A nanobody against a cytochrome c-type biogenesis protein

Target sequence (possibly one domain of the protein): MGAIANDKVVERDKTMHKITKSLKCLVCNGESVYDSNSNFAIAMREFIRSELEQGRDEEQIINDVVSAYGEEILLNPFFSLKTTWLWLLPGLLLILGFYKLFTNKNLSRMGIS

Starting nanobody sequence: QVQLQESGGGLVQAGGSLRLSCAASGNTDSIVFMGWYRQAPGKEREFVAGILLDEPAYADSVKGRFTISRDNAKNTVYLQMNSLKPEDTAVYYCAALLRGSSGSYWGQGTQVTVSS

The predicted pose of the binder on its target:
């Protein structure tokens, strides 16, 4: 069935592009592995393609690349700022919730009747 | 299963040279990457140099001074360290990545000390 095989190839290509856009070309000046034509970028793309063909997923492949080159290979160091922003929204909701609970103490007294 | 053994570390004066070796044994046919990391006291381990599918790459701090090479007949990589500086002082670790395996394999490390 060509349609099912084409869907898997398209999904694999999307995953490959996602991974290679997130990786720095270490022999280039700020380019991603996706954008670079250096021999390093070509070898990295061939490695990633081979791993995807073996059924490994994006997270496994990125972890392997990070284990080989360190976190410096990643173009997107979101670990501190993005994590902080993710906690701000729940924190604000909790603060607003506590504020409403504080003001609602008067409502519980009125509800006794 | 891969075992890595580093050698060639030692004490050297600034401006000097050392050559590190890392020999791999075991299931070496699956090795797709071999490289070097270093860790100075109180600092995070950092990438130094590596070869992926015969293509070398270097950290910016060592470009032009260090050269990584591989013996095509053996599973051995070499790190030629020239123009050494005191800030190159660290424990140097060899690492390898195997095709299809999660994570990397590591050697025990070799001390490199560069005196001023």

The site was largely helical, running through target residues Asn39 to Gln54 and Gln60 to Tyr69, with Leu26, Val27 and Arg56 in loops. The nanobody's CDR2 loop covered target Phe40, Ala43, Met44 and Phe47, while CDR3 reached the charged Glu51, Arg56 and Asp64. CDR1 and the framework met target Ala68 and Tyr69. Numbering is sequential along each chain rather than by an antibody scheme.

All structures and effects here were predicted, and none was tested at the bench. Each round altered the best design so far, called the reference, and was judged against it.

In round 1, as far as predicted binding went, Phe33→Arg was strongly detrimental. This CDR1 phenylalanine had rested against target Ala68 and Tyr69, and the variant could not be placed reliably. A flexible, charged chain was probably a poor replacement for a ring on that mostly nonpolar surface.

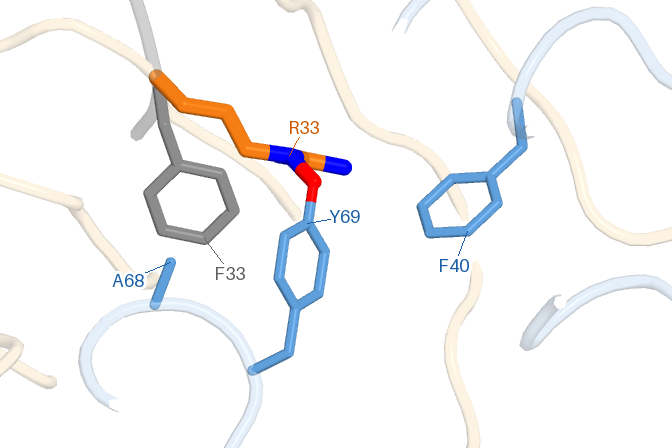
Phe33→Arg near target Phe40, Ala68 and Tyr69, with the old side chain gray, the new one orange and target residues blue. Only one of the repeated predictions is pictured each time, with dashes for its possible hydrogen bonds; the text counts only contacts that most of the models share.

In round 2, the computed effect of Val32→Leu with Ser102→Asp was a large reduction in binding. Val32 in CDR1 had touched target Phe47, and Ser102 in CDR3 had hydrogen-bonded to target Arg56. Aspartate might have paired with that arginine, but no dependable binding arrangement emerged, and neither substitution could be singled out as the cause.

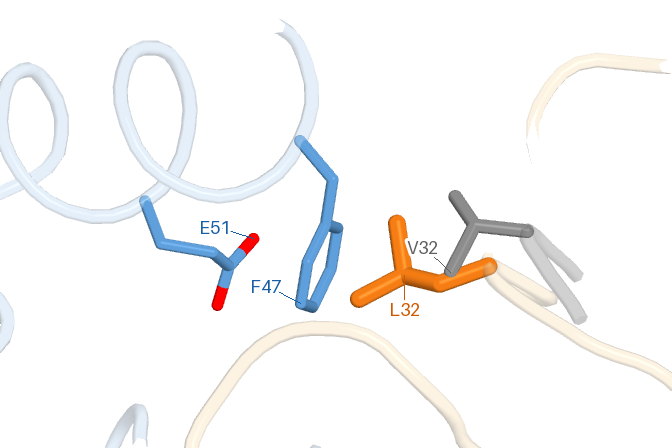
Val32→Leu near target Phe47 and Glu51, with the variant overlaid on the earlier pose.

In round 3, with Gly100→Glu and Ser102→Phe, the binder was predicted to bind far less tightly, and its position became uncertain. The backbone of Gly100, in CDR3, had hydrogen-bonded to target Glu51, so a glutamate here may have brought like charges together. Phenylalanine also removed the hydroxyl at 102, and the two effects could not be separated.

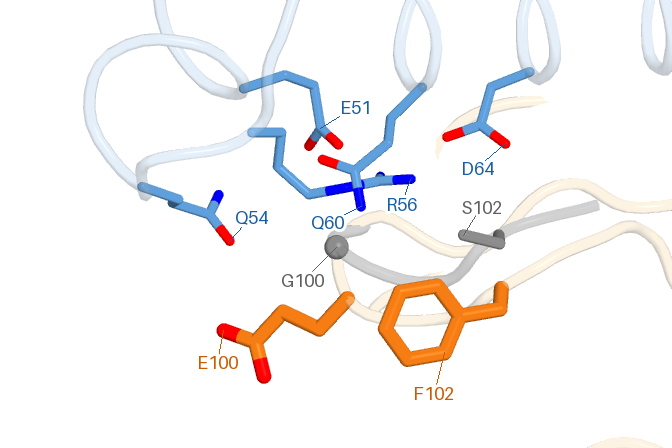
Gly100→Glu and Ser102→Phe near target Glu51, Gln54, Arg56, Gln60 and Asp64, overlaid on the earlier pose.

In round 4, the prediction for Gly103→Asn was severely impaired binding. This CDR3 glycine had made a backbone hydrogen bond to target Asp64, and the variant had no well-defined pose. Glycine allows close approaches and unusual backbone angles, either of which the loop may have needed.

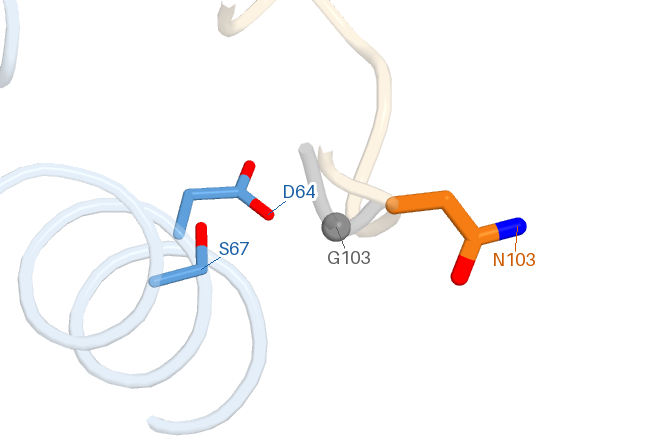
Gly103→Asn near target Asp64 and Ser67, overlaid on the earlier pose.

In round 5, in the Phe33→Arg and Pro56→Thr variant, predicted recognition of the target was much poorer. Pro56 in CDR2 had only grazed target Val27, and again no reliable complex formed. Arginine at 33 had been enough to cause such a loss alone, so the round showed only that threonine did not rescue it.

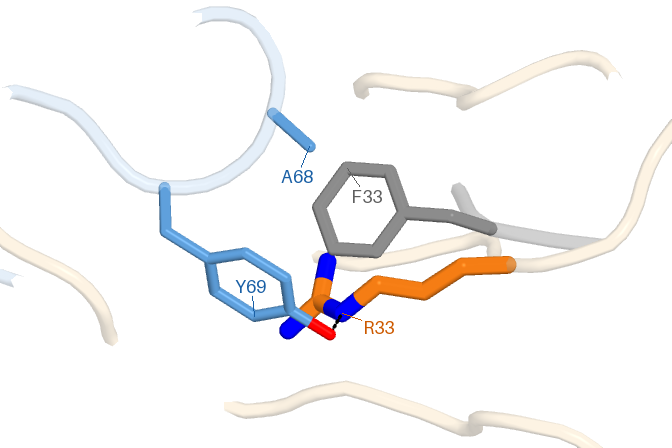
Phe33→Arg from the double variant, near target Ala68 and Tyr69.

In round 6, Leu97→Phe was highly detrimental to modelled binding. The CDR3 leucine had lain against target Asp64 and Ala68, whereas the variant could not be positioned with confidence. Both side chains are hydrophobic, so the larger, stiffer ring probably did not fit the space.

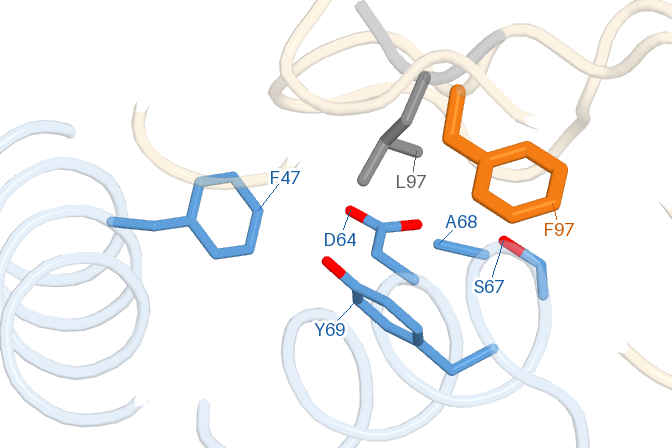
Leu97→Phe among target Phe47, Asp64, Ser67, Ala68 and Tyr69, overlaid on the earlier pose.

In round 7, the predicted effect of Glu55→Thr was a reduction in binding, with an uncertain pose. The CDR2 glutamate had lain along target Asn39, Phe40 and Ala43 without a salt bridge. Its length may have mattered, since short, branched threonine would cover less of that helix. The starting design was still the reference.

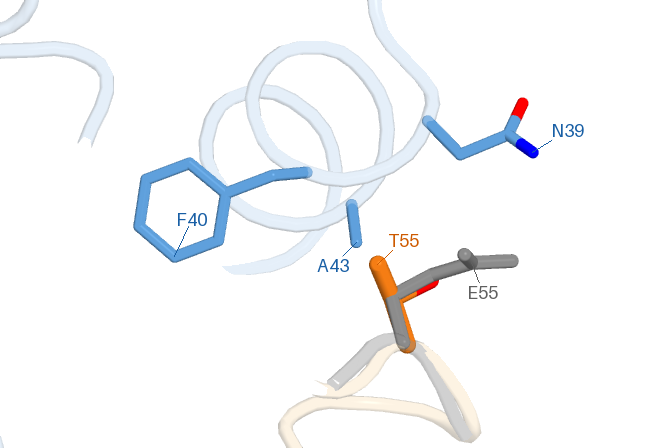
Glu55→Thr beside target Asn39, Phe40 and Ala43.

In round 8, with Ser101→Arg, the binder was expected to bind more tightly, and the variant became the reference. The CDR3 serine had made a backbone hydrogen bond to target Arg56, while arginine only brushed target Glu51, Arg56 and Asp64. These contacts did not explain the gain, although a positive charge near the acidic residues may have helped.

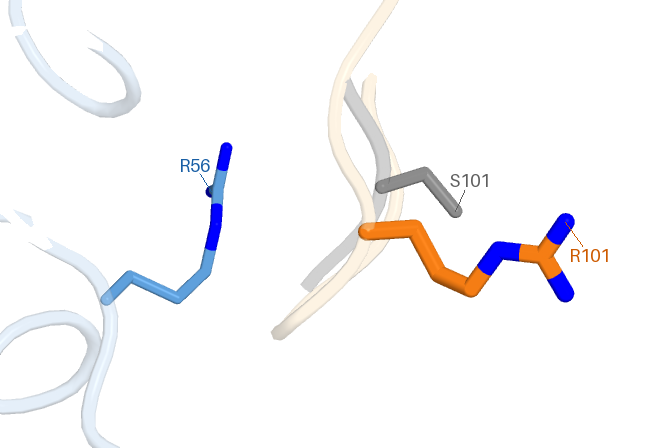
Ser101→Arg beside target Arg56.

In round 9, the prediction for Leu52→Glu was badly impaired binding. This CDR2 leucine had sat against target Met44 and Phe47, and the variant had no trustworthy pose. Burying a carboxylate against such hydrophobic residues would strip it of water with little compensation, a likely reason for the loss.

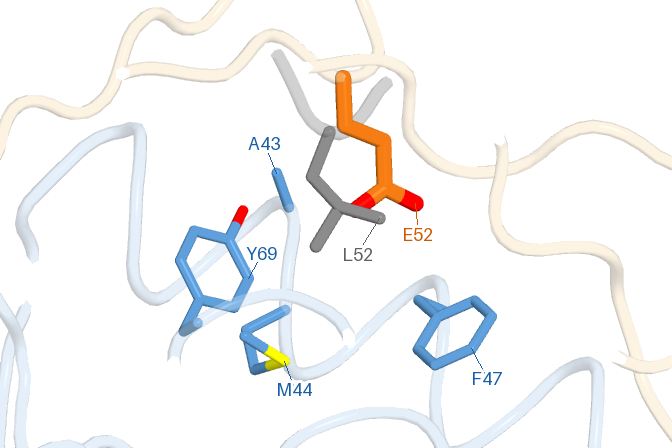
Leu52→Glu near target Ala43, Met44, Phe47 and Tyr69, overlaid on the earlier pose.

In round 10, in the Leu53→Tyr variant, computed recognition of the target was better. The new CDR2 ring kept leucine's contacts with target Ala43, Glu46 and Phe47, and neighbouring binder Leu52 now reached Ala43 too. A broad ring with a polar tip plausibly suited this partly hydrophobic, partly charged surface. Tyr53 joined Arg101 in the reference.

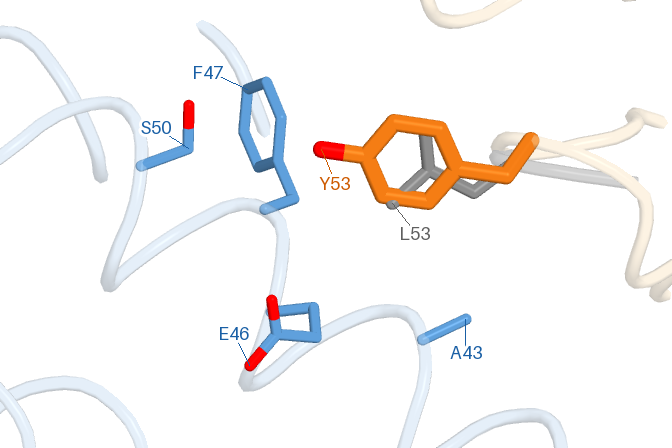
Leu53→Tyr near target Ala43, Glu46, Phe47 and Ser50.

In round 11, as far as predicted binding went, Ala57→Tyr was very detrimental. The CDR2 alanine had touched target Leu26 and Phe40, and tyrosine added Val27 and Tyr69. However, binder framework residues Tyr37 and Lys63 lost their hydrogen bonds to the backbones of target Tyr69 and Leu26, respectively. The ring may have wedged the surfaces apart, gaining local contact at its neighbours' expense.

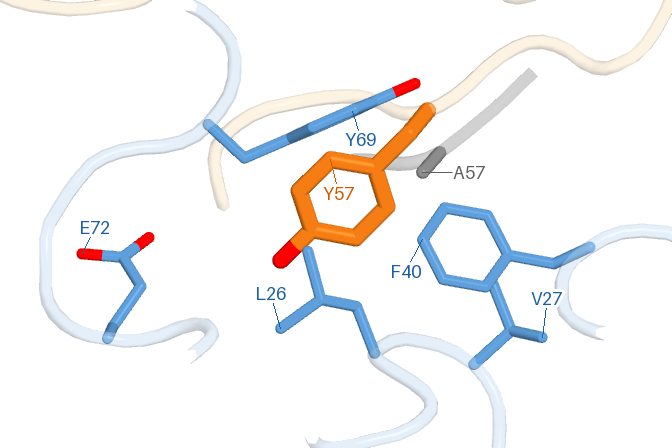
Ala57→Tyr among target Leu26, Val27, Phe40, Tyr69 and Glu72.

In round 12, the modelled effect of Leu52→Met was a reduction in binding. Methionine stayed against target Met44 and Phe47 and reached Tyr69, but gave up Ala43. The loss was milder than with glutamate, suggesting that the position needed hydrophobicity and also benefited from leucine's branched shape.

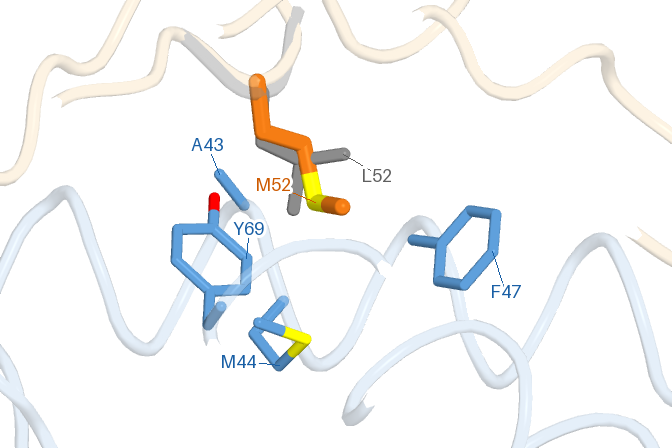
Leu52→Met among target Ala43, Met44, Phe47 and Tyr69.

In round 13, with Pro56→Phe, the binder was predicted to bind much less tightly and could not be placed reliably. The proline had made only slight contact with target Val27 and Phe40, too little to explain the result. Its rigid backbone may instead have held CDR2 in shape.

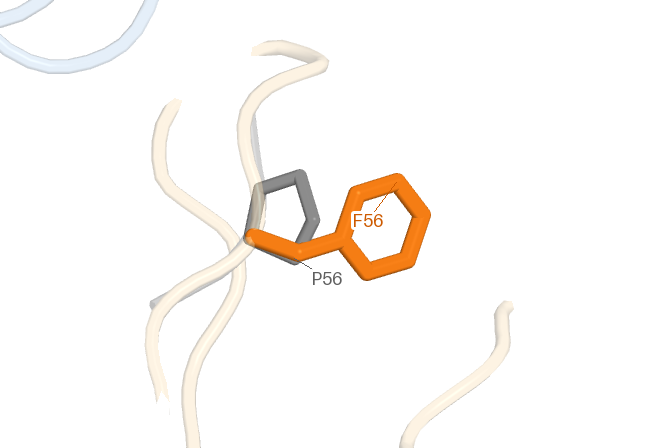
Pro56→Phe, with no target residue close enough to be drawn.

In round 14, the prediction for Ser102→Pro was essentially unaltered binding. Proline lost the serine's hydrogen bond to target Arg56 and only skimmed Arg56 and Asp64. That bond therefore seemed dispensable in this design, and the reference kept its serine.

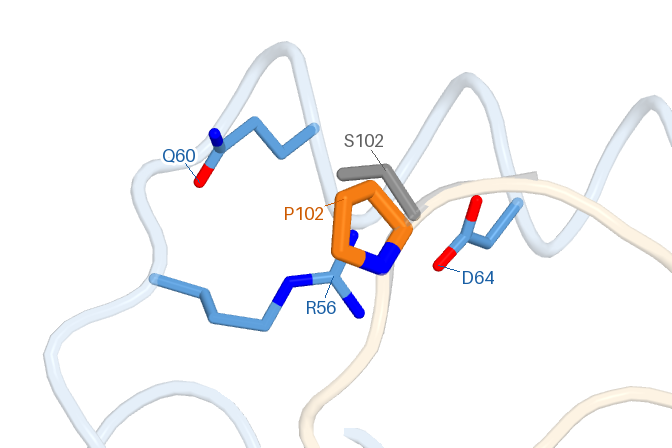
Ser102→Pro near target Arg56, Gln60 and Asp64.

In round 15, in the Phe33→Tyr variant, predicted recognition was better, and the substitution was carried forward. The ring still lay against target Ala68 and Tyr69, preserving what arginine had removed. Yet binder Tyr37 lost its hydrogen bonds to the backbones of target Ser67 and Tyr69, and binder Leu97 left Ala68. The contacts gave no clear reason for the improvement.

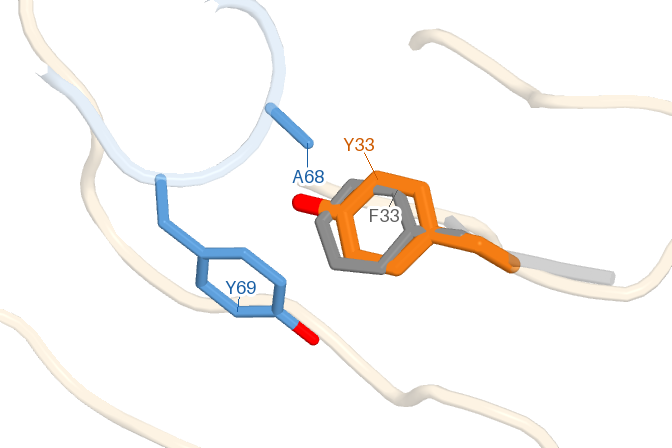
Phe33→Tyr beside target Ala68 and Tyr69.

In round 16, Gly100→Tyr with Ser104→Leu was beneficial to computed binding, and both entered the reference. Tyr100 kept the backbone hydrogen bond to target Glu51, added one to Ser50, and spread over Ser50, Glu51 and Gln54. Further along CDR3, Leu104 settled against target Ser67, which the serine had hardly reached, and binder Leu97 gained contact with target Phe47. The larger side chains probably filled unused space, though their contributions could not be separated.

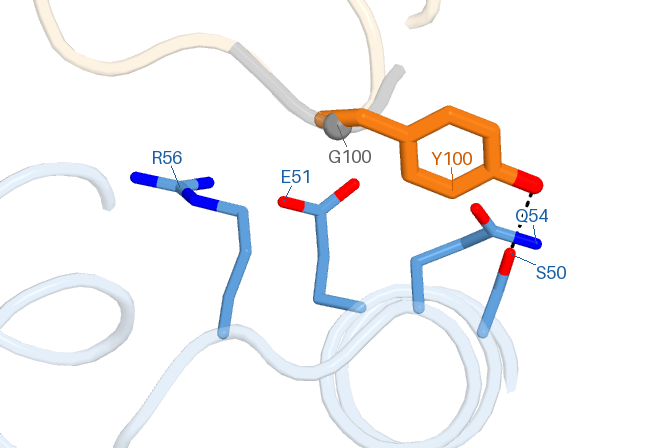
Gly100→Tyr near target Ser50, Glu51, Gln54 and Arg56.

In round 17, the predicted effect of Glu55→Asn with Tyr100→Lys was a reduction in binding. Asn55 kept target Asn39 and Ala43 but lost Phe40. Lys100 retained the backbone bond to target Glu51 and the contact with Gln54, but lost Ser50 and no longer lay across Glu51. Binder Tyr53 also slipped off target Glu46. Both substitutions gave up contact, so either could have been responsible, and neither was kept.

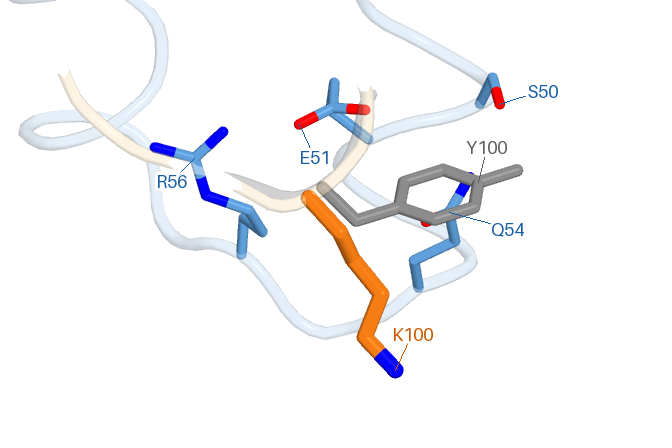
Tyr100→Lys near target Ser50, Glu51, Gln54 and Arg56.

The best design was therefore the one from round 16, carrying Phe33→Tyr, Leu53→Tyr, Gly100→Tyr, Ser101→Arg and Ser104→Leu. It was predicted to bind far better than the starting nanobody, with a confidently modelled interface in which binder Tyr33 also hydrogen-bonded to the backbone of target Ala68.

Final nanobody sequence: QVQLQESGGGLVQAGGSLRLSCAASGNTDSIVYMGWYRQAPGKEREFVAGILYDEPAYADSVKGRFTISRDNAKNTVYLQMNSLKPEDTAVYYCAALLRYRSGLYWGQGTQVTVSS

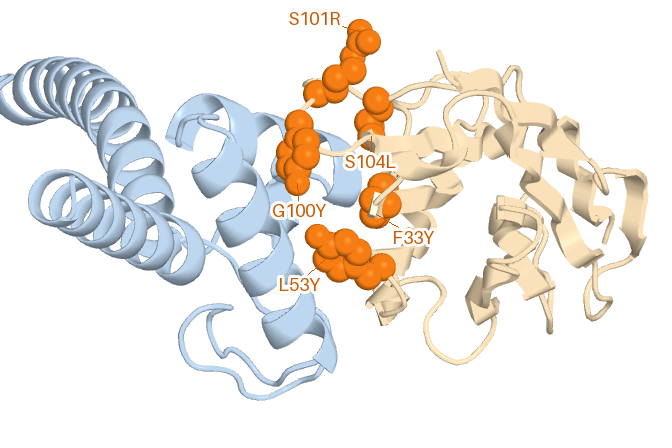
The final complex, with the target pale blue, the binder pale orange and the side chains that differ from the start as orange spheres.

The predictions favored a close hydrophobic fit around target Ala43, Met44 and Phe47, supplied by binder Leu52 and Tyr53, with Val32 and Leu97 also meeting Phe47. They favored an aromatic ring at binder position 33, preferably tyrosine, against target Ala68 and Tyr69, and the long Glu55 along Asn39 and Phe40. In CDR3 they favored Arg101 near the target's acidic residues and, as a pair, Tyr100 over target Ser50 to Gln54 and Leu104 against Ser67. Binder position 102 tolerated serine or proline.

The predictions argued against arginine at binder position 33, glutamate or methionine at 52, threonine at 55, and large rings at 57 and 97. Binder Pro56 and Gly103 seemed best left alone. Added bulk was favored where it extended over the target's helices, and disfavored where it appeared to crowd a position that already fitted closely.